The target was a bacterial chemotaxis protein.

Target sequence: MYSILIADDSWLQRQLISNVLKGNGYELIEAKNGRDAVDRILKEKPDCMILDLLMPDMDGLAVLRFLKEKGLSIPVIVLSADIQNTTRIQCFELGVVDFLNKPAQNDELLKAVQKALQI

Starting minibinder sequence: QLILKIAFLIIKTGDPVDDEEVLRDVREYARDLRRKHGLKVTAKAFRDGNNLIIIFTFEDGDVLVLIVKYN

Predicted complex (target, then binder):
């Protein structure tokens, strides 16, 4: 059974994503901010992460840079309200698997997770 | 004649959430919908007993109702 970390400061977003993923047999781990996401990655070792960029304090780009600096190879799907192409390019340069714009359609989200898990 | 689509989603949660945080998240989600899909959408939220009811109304007449049930 695959575990998926949802890192997003929006309670509503976490509930909507969780509803889709639980219905498809995934285990979920929630993080409310970037620091919490980092702690969860180290402790829980999720199979992939869905990462919001716009979080207070430690934003999603900072999380991605942390993963790269630590040599952690967890697959990451970015789900962000930021539609700027430069942000998308930065994320792919940091090695993310996919970049989705909020709000994600259910099939779009499931496809990205399957891609990240290579299934 | 007018054809309306209404969708319901029930979310069960273990912990109560602050209403102000929910309302902020609801407004943010509505703005994301507007930006990504070009749809004008309005959102209302109100408490009904131990439930929080969130209603999104779309310009094409579609309605999404989220019912957040606290344990």
């Amino acid at each position: 059974m695959y575990s998926i970390l949802i890192a997003d400061d929006s309670w509503l977003q976490r509930q909507l994503i969780s509803n889709v993923l639980k219905g498809n047999g995934y285990e979920l781990i929630e993080a409310k901010n970037g620091r919490d996401a980092v702690d969860r990655i180290l402790k829980e070792k999720p199979d992939c992460m869905i990462l919001d960029l716009l979080m207070p304090d430690m934003d999603g780009l900072a999380v991605l840079r942390f993963l790269k600096e630590k040599g952690l190879s967890i697959p990451v799907i970015v789900l962000s309200a930021d539609i700027q192409n430069t942000t998308r390019i930065q994320c792919f340069e940091l090695g993310v698997v996919d970049f989705l714009n909020k709000p994600a359609q259910n099939d779009e989200l499931l496809k990205a997770v399957q891609k990240a898990l290579q299934i | 004649q007018l054809i309306l689509k209404i969708a319901f989603l029930i979310i069960k949660t273990g912990d109560p959430v602050d209403d102000e945080e929910v309302l902020r998240d609801v407004r943010e989600y509505a703005r994301d919908l507007r930006r990504k899909h070009g749809l004008k959408v309005t959102a209302k939220a109100f408490r009904d007993g131990n439930n929080l009811i969130i209603i999104f109304t779309f310009e094409d007449g579609d309605v999404l109702v989220l019912i957040v049930k606290y344990n």

All structures and effects on binding described here were computed, not measured, and reflect how a structure prediction model judged the interface.

## Candidate 1: Arg35 to Asn

Replacing arginine 35, in the binder's first helix, with asparagine made predicted binding much weaker. The arginine had rested against the target's Ala81 and hydrogen-bonded to its backbone. Asparagine may be too short to do the same, though the candidate could not be placed reliably on the target. The starting design remained the parent, the best so far and the basis for the next replacement.

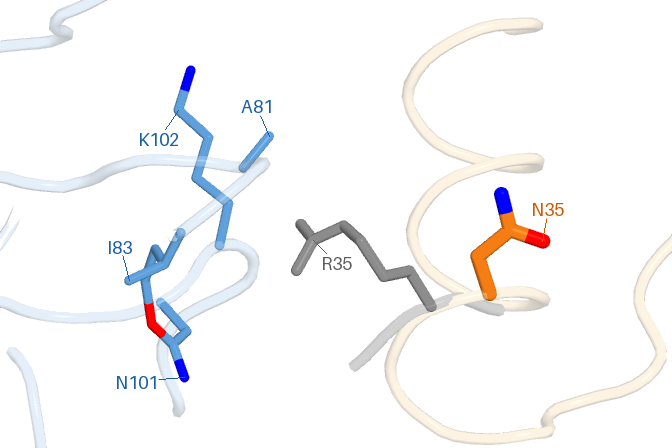
Arginine 35 to asparagine, with the old side chain in gray, the new one in orange, and target residues Ala81, Ile83, Asn101 and Lys102 in blue. Only one of the repeated predictions is pictured each time, with dashes for its possible hydrogen bonds; the text follows the consensus of the predictions, so the two can differ.

## Candidate 2: Lys69 to Arg

Changing lysine 69 to arginine, in the binder's fourth strand, left predicted binding about the same. Both side chains are positive, and neither made a consistent contact with the target. Some contacts shifted elsewhere, but the replacement was not kept.

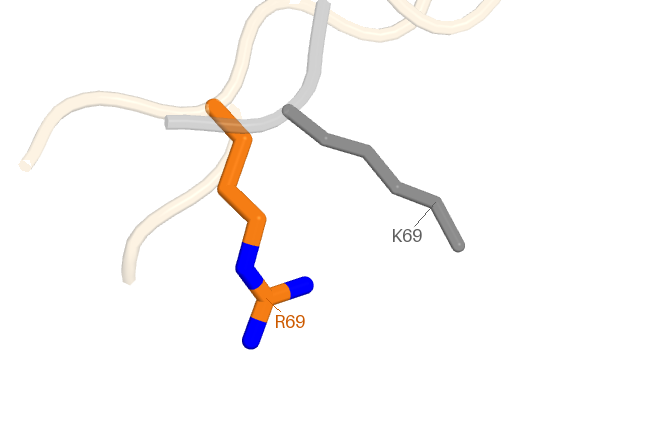
Lysine 69 to arginine, with no target residue close enough to draw.

## Candidate 3: Asp32 to Tyr

Predicted binding was much weaker after changing aspartate 32 to tyrosine in the first helix, so the parent stayed. The aspartate had lain against the target's Lys102, whereas the candidate had no dependable binding position. The large ring may not have fitted.

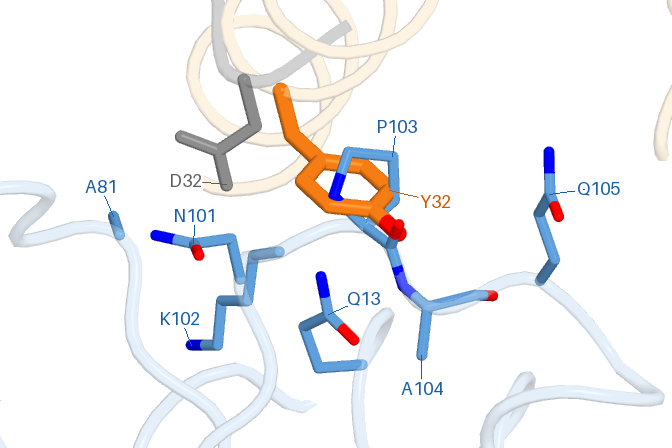
Aspartate 32 to tyrosine, overlaid on the earlier design's pose, near target residues including Ala81, Lys102 and Pro103.

## Candidate 4: Val68 to Ile

Changing valine 68 to isoleucine, in the fourth strand, gave stronger predicted binding and a new parent. Both residues touched the target's Trp11, and isoleucine's extra carbon probably covered the ring better. Elsewhere, binder Asp32 gained contact with target Pro103, while binder Arg35 lost its hydrogen bond to target Ala81.

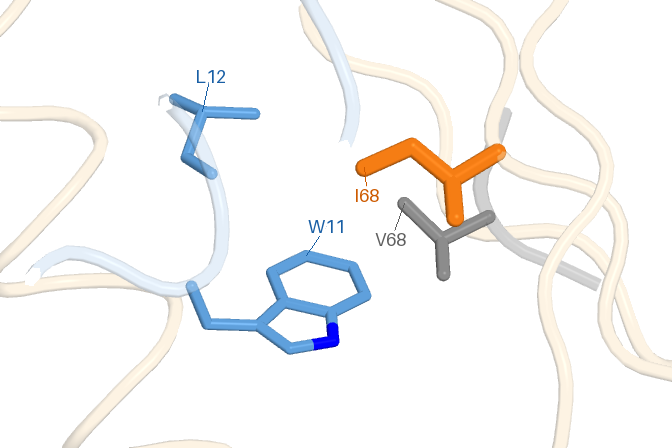
Valine 68 to isoleucine, beside target Trp11 and Leu12.

## Candidate 5: Asp32 to Thr

Predicted binding hardly moved when aspartate 32 was changed to threonine, and the parent was retained. Threonine still met the target's Lys102 but no longer its Pro103, and binder Lys36 lost a salt bridge to target Glu108. This suggests that neither that bridge nor the negative charge at position 32 was essential.

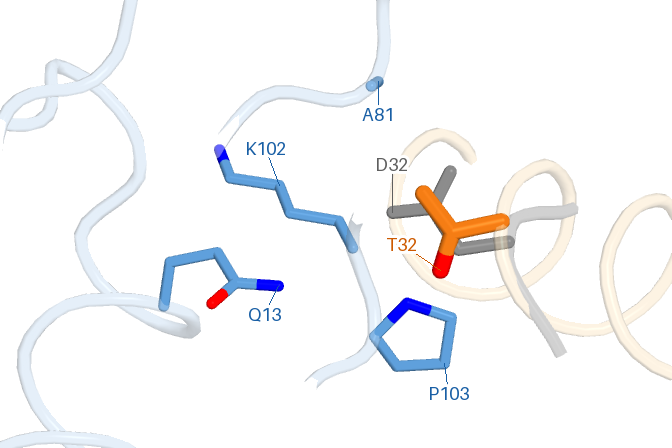
Aspartate 32 to threonine, with target Gln13, Ala81, Lys102 and Pro103.

## Candidate 6: Asp25 to Trp

The change from aspartate 25 to tryptophan, in the first helix, weakened predicted binding sharply and was dropped. The aspartate had nestled against target Ser10 and Leu12 and hydrogen-bonded to the backbone of target Trp11 and Leu12. A small carboxylate suits the exposed backbone amides at the start of a helix. Tryptophan's side chain cannot accept such bonds, which may be why no reliable arrangement of the complex emerged.

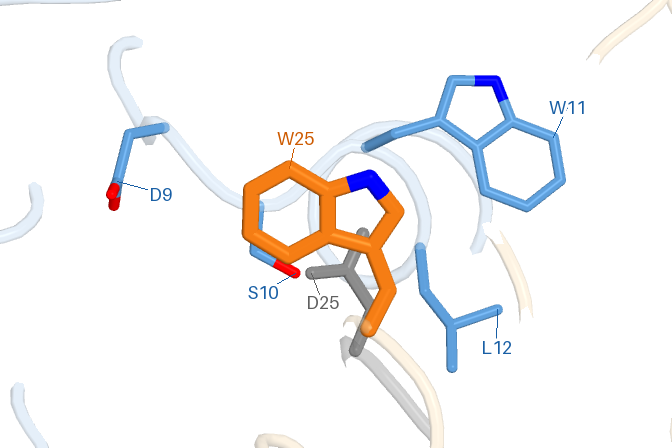
Aspartate 25 to tryptophan, with target Asp9, Ser10, Trp11 and Leu12.

## Candidate 7: Asp25 to Glu

Changing aspartate 25 to glutamate gave weaker predicted binding, so the aspartate stayed. Glutamate hydrogen-bonded to the target's Ser10 and Trp11, but the bond to the backbone of target Leu12 disappeared. With the charge unchanged, the likely problem was the extra length.

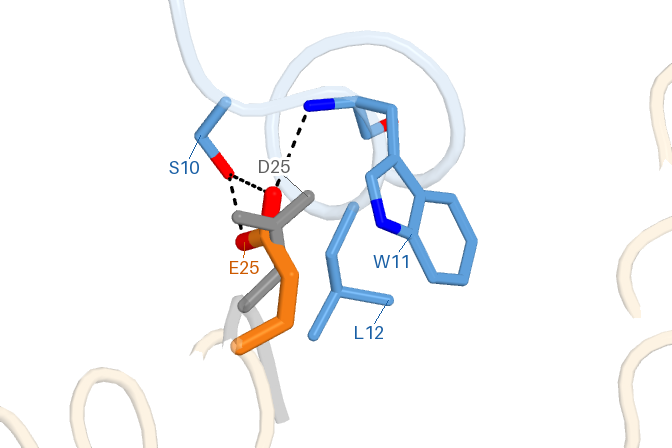
Aspartate 25 to glutamate, beside target Ser10, Trp11 and Leu12.

## Candidate 8: Arg35 to Met

With arginine 35 changed to methionine, predicted binding was weaker and the candidate was set aside. In this parent the arginine only grazed target Ala81, Ile83 and Lys102, and methionine held no lasting contact. Methionine is long and flexible too, so arginine's charged, hydrogen-bonding tip may have mattered.

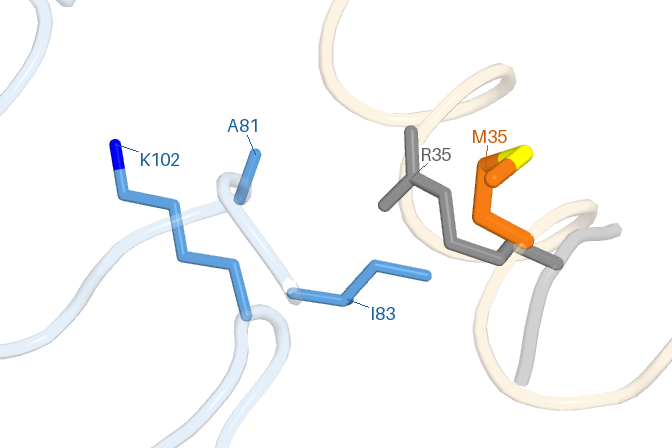
Arginine 35 to methionine, near target Ala81, Ile83 and Lys102.

## Candidate 9: Lys12 to Glu

Changing lysine 12 to glutamate, in the binder's first strand, strengthened predicted binding, and this candidate became the parent. The replacement reversed a charge, but neither residue consistently touched the target, so the contacts do not explain the gain.

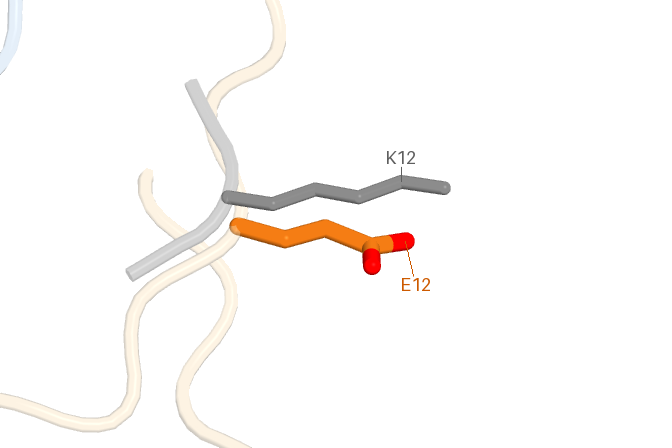
Lysine 12 to glutamate, with no target residue near enough to show.

## Candidate 10: Asp25 to Trp in the current parent

Aspartate 25 to tryptophan was tried again, now alongside Glu12, and predicted binding was again much weaker. The parent's aspartate still bonded to the backbone of target Trp11 and Leu12, while the candidate's placement was uncertain. Asp25 was retained.

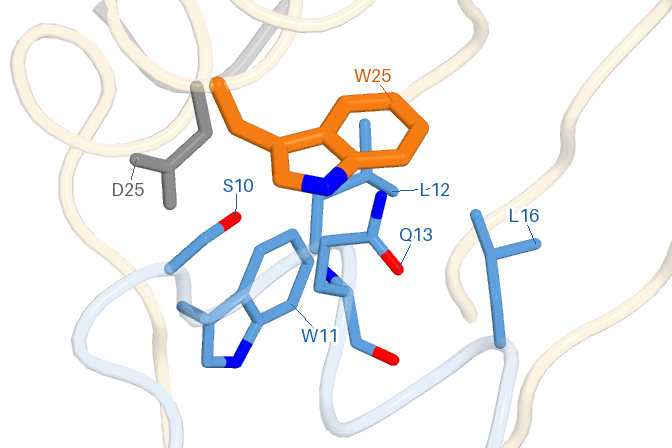
Aspartate 25 to tryptophan, overlaid on the earlier design's pose, with target Ser10, Trp11, Leu12, Gln13 and Leu16.

## Candidate 11: Arg35 to Glu

Predicted binding became far weaker on changing arginine 35 to glutamate, which was discarded. The arginine's contacts with target Ala81 and Ile83 vanished. Nearby, binder Asp32 lost target Lys102 and binder Lys36 lost target Pro103, although binder His37 now reached that proline. The charge reversal seems to have disturbed this end of the helix.

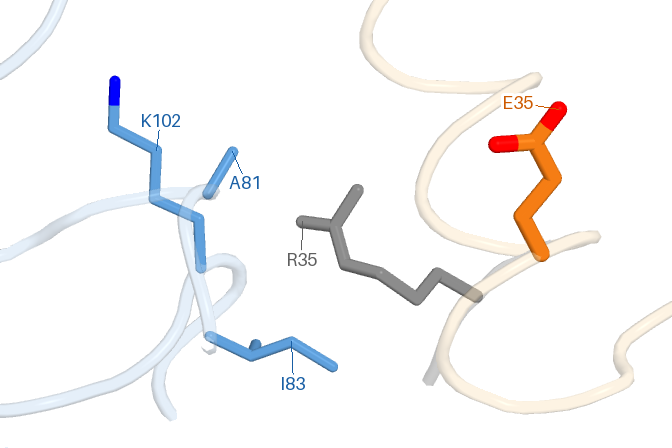
Arginine 35 to glutamate, with target Ala81, Ile83 and Lys102.

## Candidate 12: Arg35 to Tyr

Changing arginine 35 to tyrosine also left predicted binding much weaker than the parent's. The ring found no stable partner to replace arginine's contacts with target Ala81 and Ile83. Bulk alone was apparently no substitute for a flexible, positive side chain, and arginine stayed.

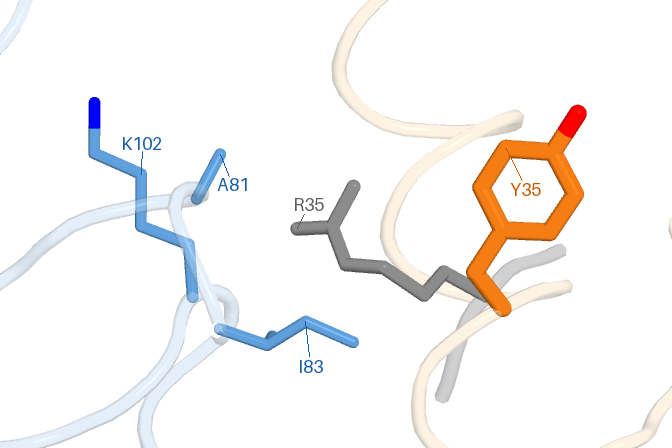
Arginine 35 to tyrosine, near target Ala81, Ile83 and Lys102.

## Candidate 13: Asp32 to Ile

The change from aspartate 32 to isoleucine produced stronger predicted binding and was carried forward. Isoleucine kept the contacts with target Lys102 and Pro103 and added target Ala81. Among other shifts, binder Asp15 gained a hydrogen bond to target Gln15, and binder Lys36 lost one to the target backbone. Given the threonine and tyrosine results, this patch seems to favor a medium-sized hydrophobic group.

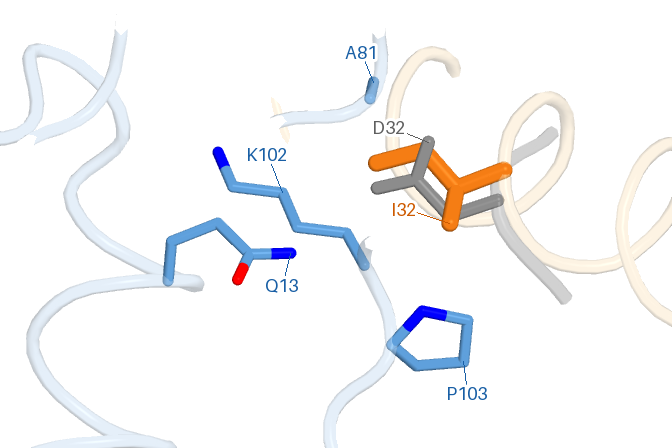
Aspartate 32 to isoleucine, among target Gln13, Ala81, Lys102 and Pro103.

## Candidate 14: Glu12 to Ala

Predicted binding was essentially unchanged by taking glutamate 12 to alanine, so Glu12 remained. Glutamate had only brushed target Lys22, and alanine only brushed target Gln15. The earlier gain here may therefore have come from removing lysine, perhaps easing repulsion from target Lys22, more than from adding glutamate.

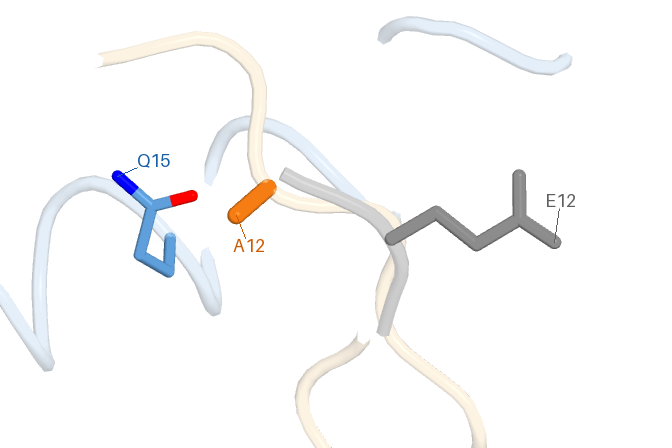
Glutamate 12 to alanine, near target Gln15.

## Candidate 15: Tyr70 to Ile

Changing tyrosine 70 to isoleucine, in the fourth strand, made predicted binding stronger and gave a new parent. Tyrosine had scarcely reached the target's Trp11, whereas isoleucine settled against it. Binder Thr13 also came to rest against target Gln15. A compact, branched side chain probably fitted beside the tryptophan better than another ring did.

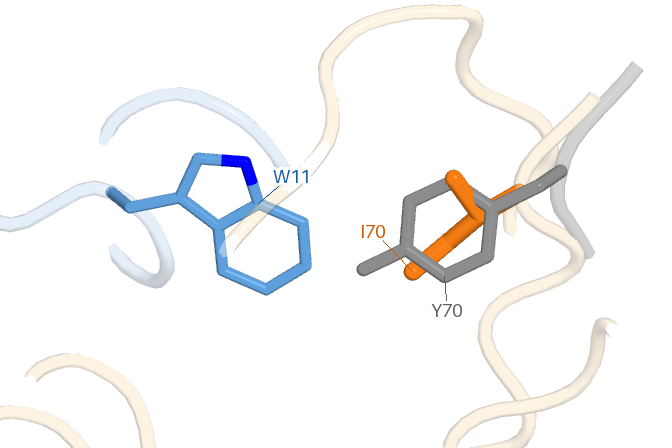
Tyrosine 70 to isoleucine, beside target Trp11.

## Candidate 16: Asp15 to Lys

In the loop after the first strand, changing aspartate 15 to lysine greatly weakened predicted binding and was not adopted. The aspartate had hydrogen-bonded to target Gln15 and, through its own backbone, to target Trp11. It also sat near the target's negative Glu30, so a positive charge might have looked attractive. Yet lysine formed no consistent contact, suggesting that the hydrogen bonds outweighed any repulsion.

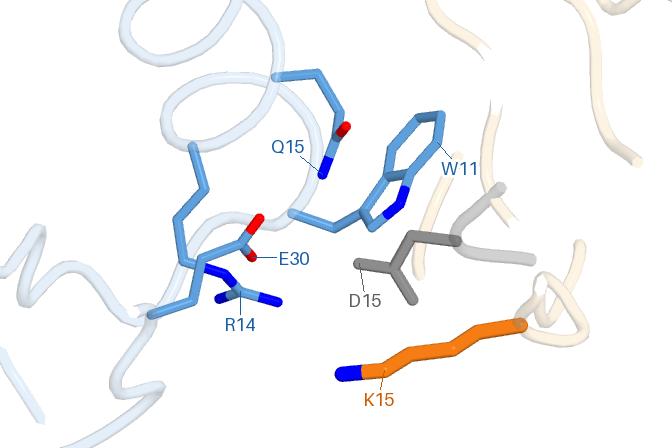
Aspartate 15 to lysine, with target Trp11, Arg14, Gln15 and Glu30.

## Candidate 17: Ile10 to Leu

Much weaker predicted binding followed the change from isoleucine 10 to leucine in the first strand, and the parent stood. Isoleucine had only skimmed target Asn19, and leucine had no regular partner. However, the binder's neighboring Ile11 lost its hold on target Gln15, Leu16 and Asn19. Isoleucine branches close to the backbone and favors strands, so it may have kept that neighbor in position.

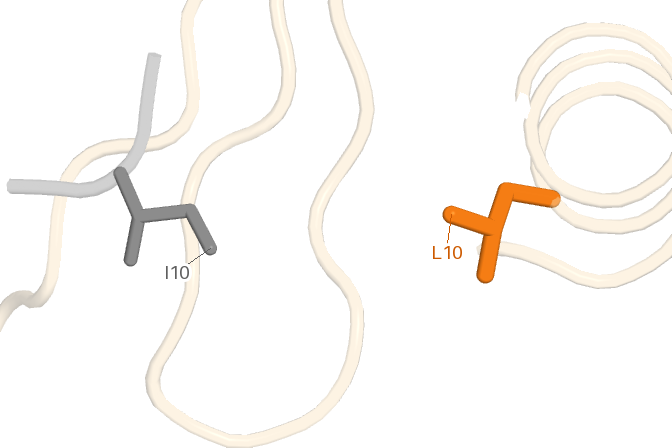
Isoleucine 10 to leucine, with the old binder overlaid on the new pose and no target residue close enough to draw.

## Candidate 18: Ile11 to Val

Shortening the binder's isoleucine 11 to valine made predicted binding far weaker, so isoleucine was kept. It had spanned target Gln15, Leu16 and Asn19, while valine touched target Trp11 and Gln15. Binder Thr13 and Asp15 also lost hydrogen bonds to the target. Removing one carbon seems to have changed how the strand and loop sat against the target helix.

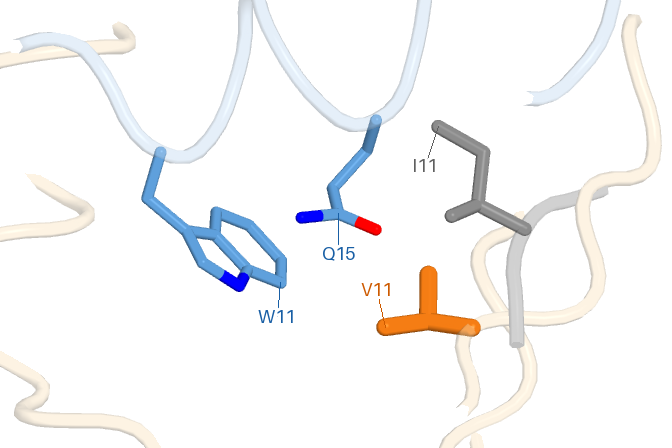
Isoleucine 11 to valine, with the old binder overlaid on the new pose, beside target Trp11 and Gln15.

## Candidate 19: Leu9 to Val

Changing leucine 9 to valine, also in the first strand, made little difference to predicted binding and was not carried forward. Leucine had made glancing contact with target Leu16 and Asn19, and valine only with the latter, consistent with a position at the edge of the interface.

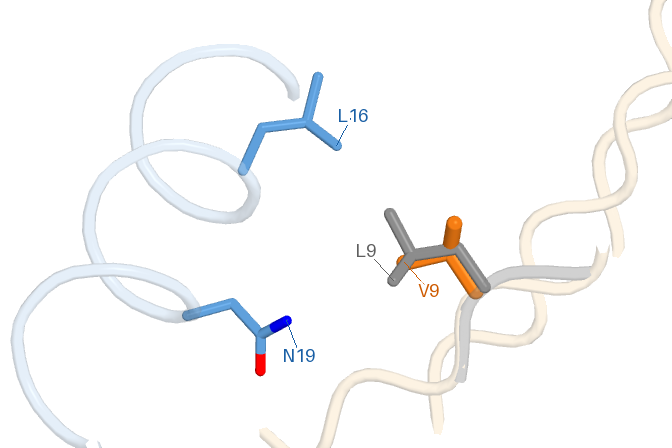
Leucine 9 to valine, near target Leu16 and Asn19.

## What this target wants from a binder

The best design was candidate 15, with much stronger predicted binding than the start and a confidently modelled interface. It combined valine 68 to isoleucine, lysine 12 to glutamate, aspartate 32 to isoleucine and tyrosine 70 to isoleucine.

Final sequence: QLILKIAFLIIETGDPVDDEEVLRDVREYARILRRKHGLKVTAKAFRDGNNLIIIFTFEDGDVLVLIIKIN

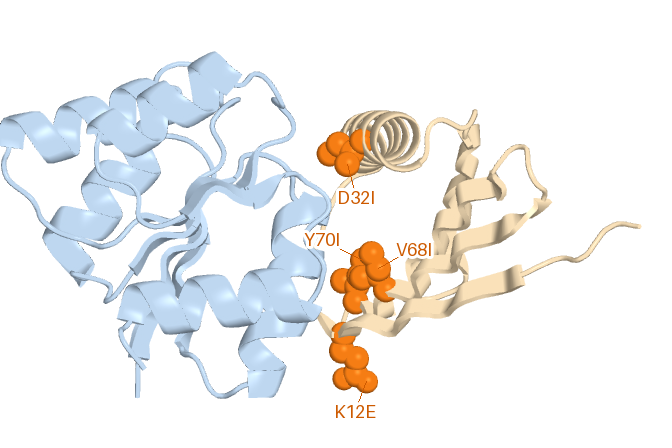
The final complex, with the target in pale blue, the binder in pale orange and side chains that differ from the start as orange spheres.

The predictions favor branched hydrophobic side chains around the target's Trp11, with isoleucine at binder positions 68 and 70 joining Val17 and Leu52. They also favor isoleucine at 32, against target Ala81, Lys102 and Pro103, and at 11, along target Gln15, Leu16 and Asn19. Binder Tyr29 bridged target Leu16 and Pro103, though it was never varied.

Among polar residues, the predictions prefer a short aspartate at 25 for the backbone of target Trp11 and Leu12, aspartate at 15 for target Gln15, and a long, positive arginine at 35 for target Ala81 and Ile83. At binder position 12, glutamate and alanine look similarly suitable, and lysine less so.

They argue against large rings at binder positions 25, 32 and 35, and against charge reversals at 15 and 35. Positions 9 and 69 tolerated conservative replacements, but glutamate at 25, leucine at 10 and valine at 11 all weakened predicted binding, so exact side-chain shape appears to matter there.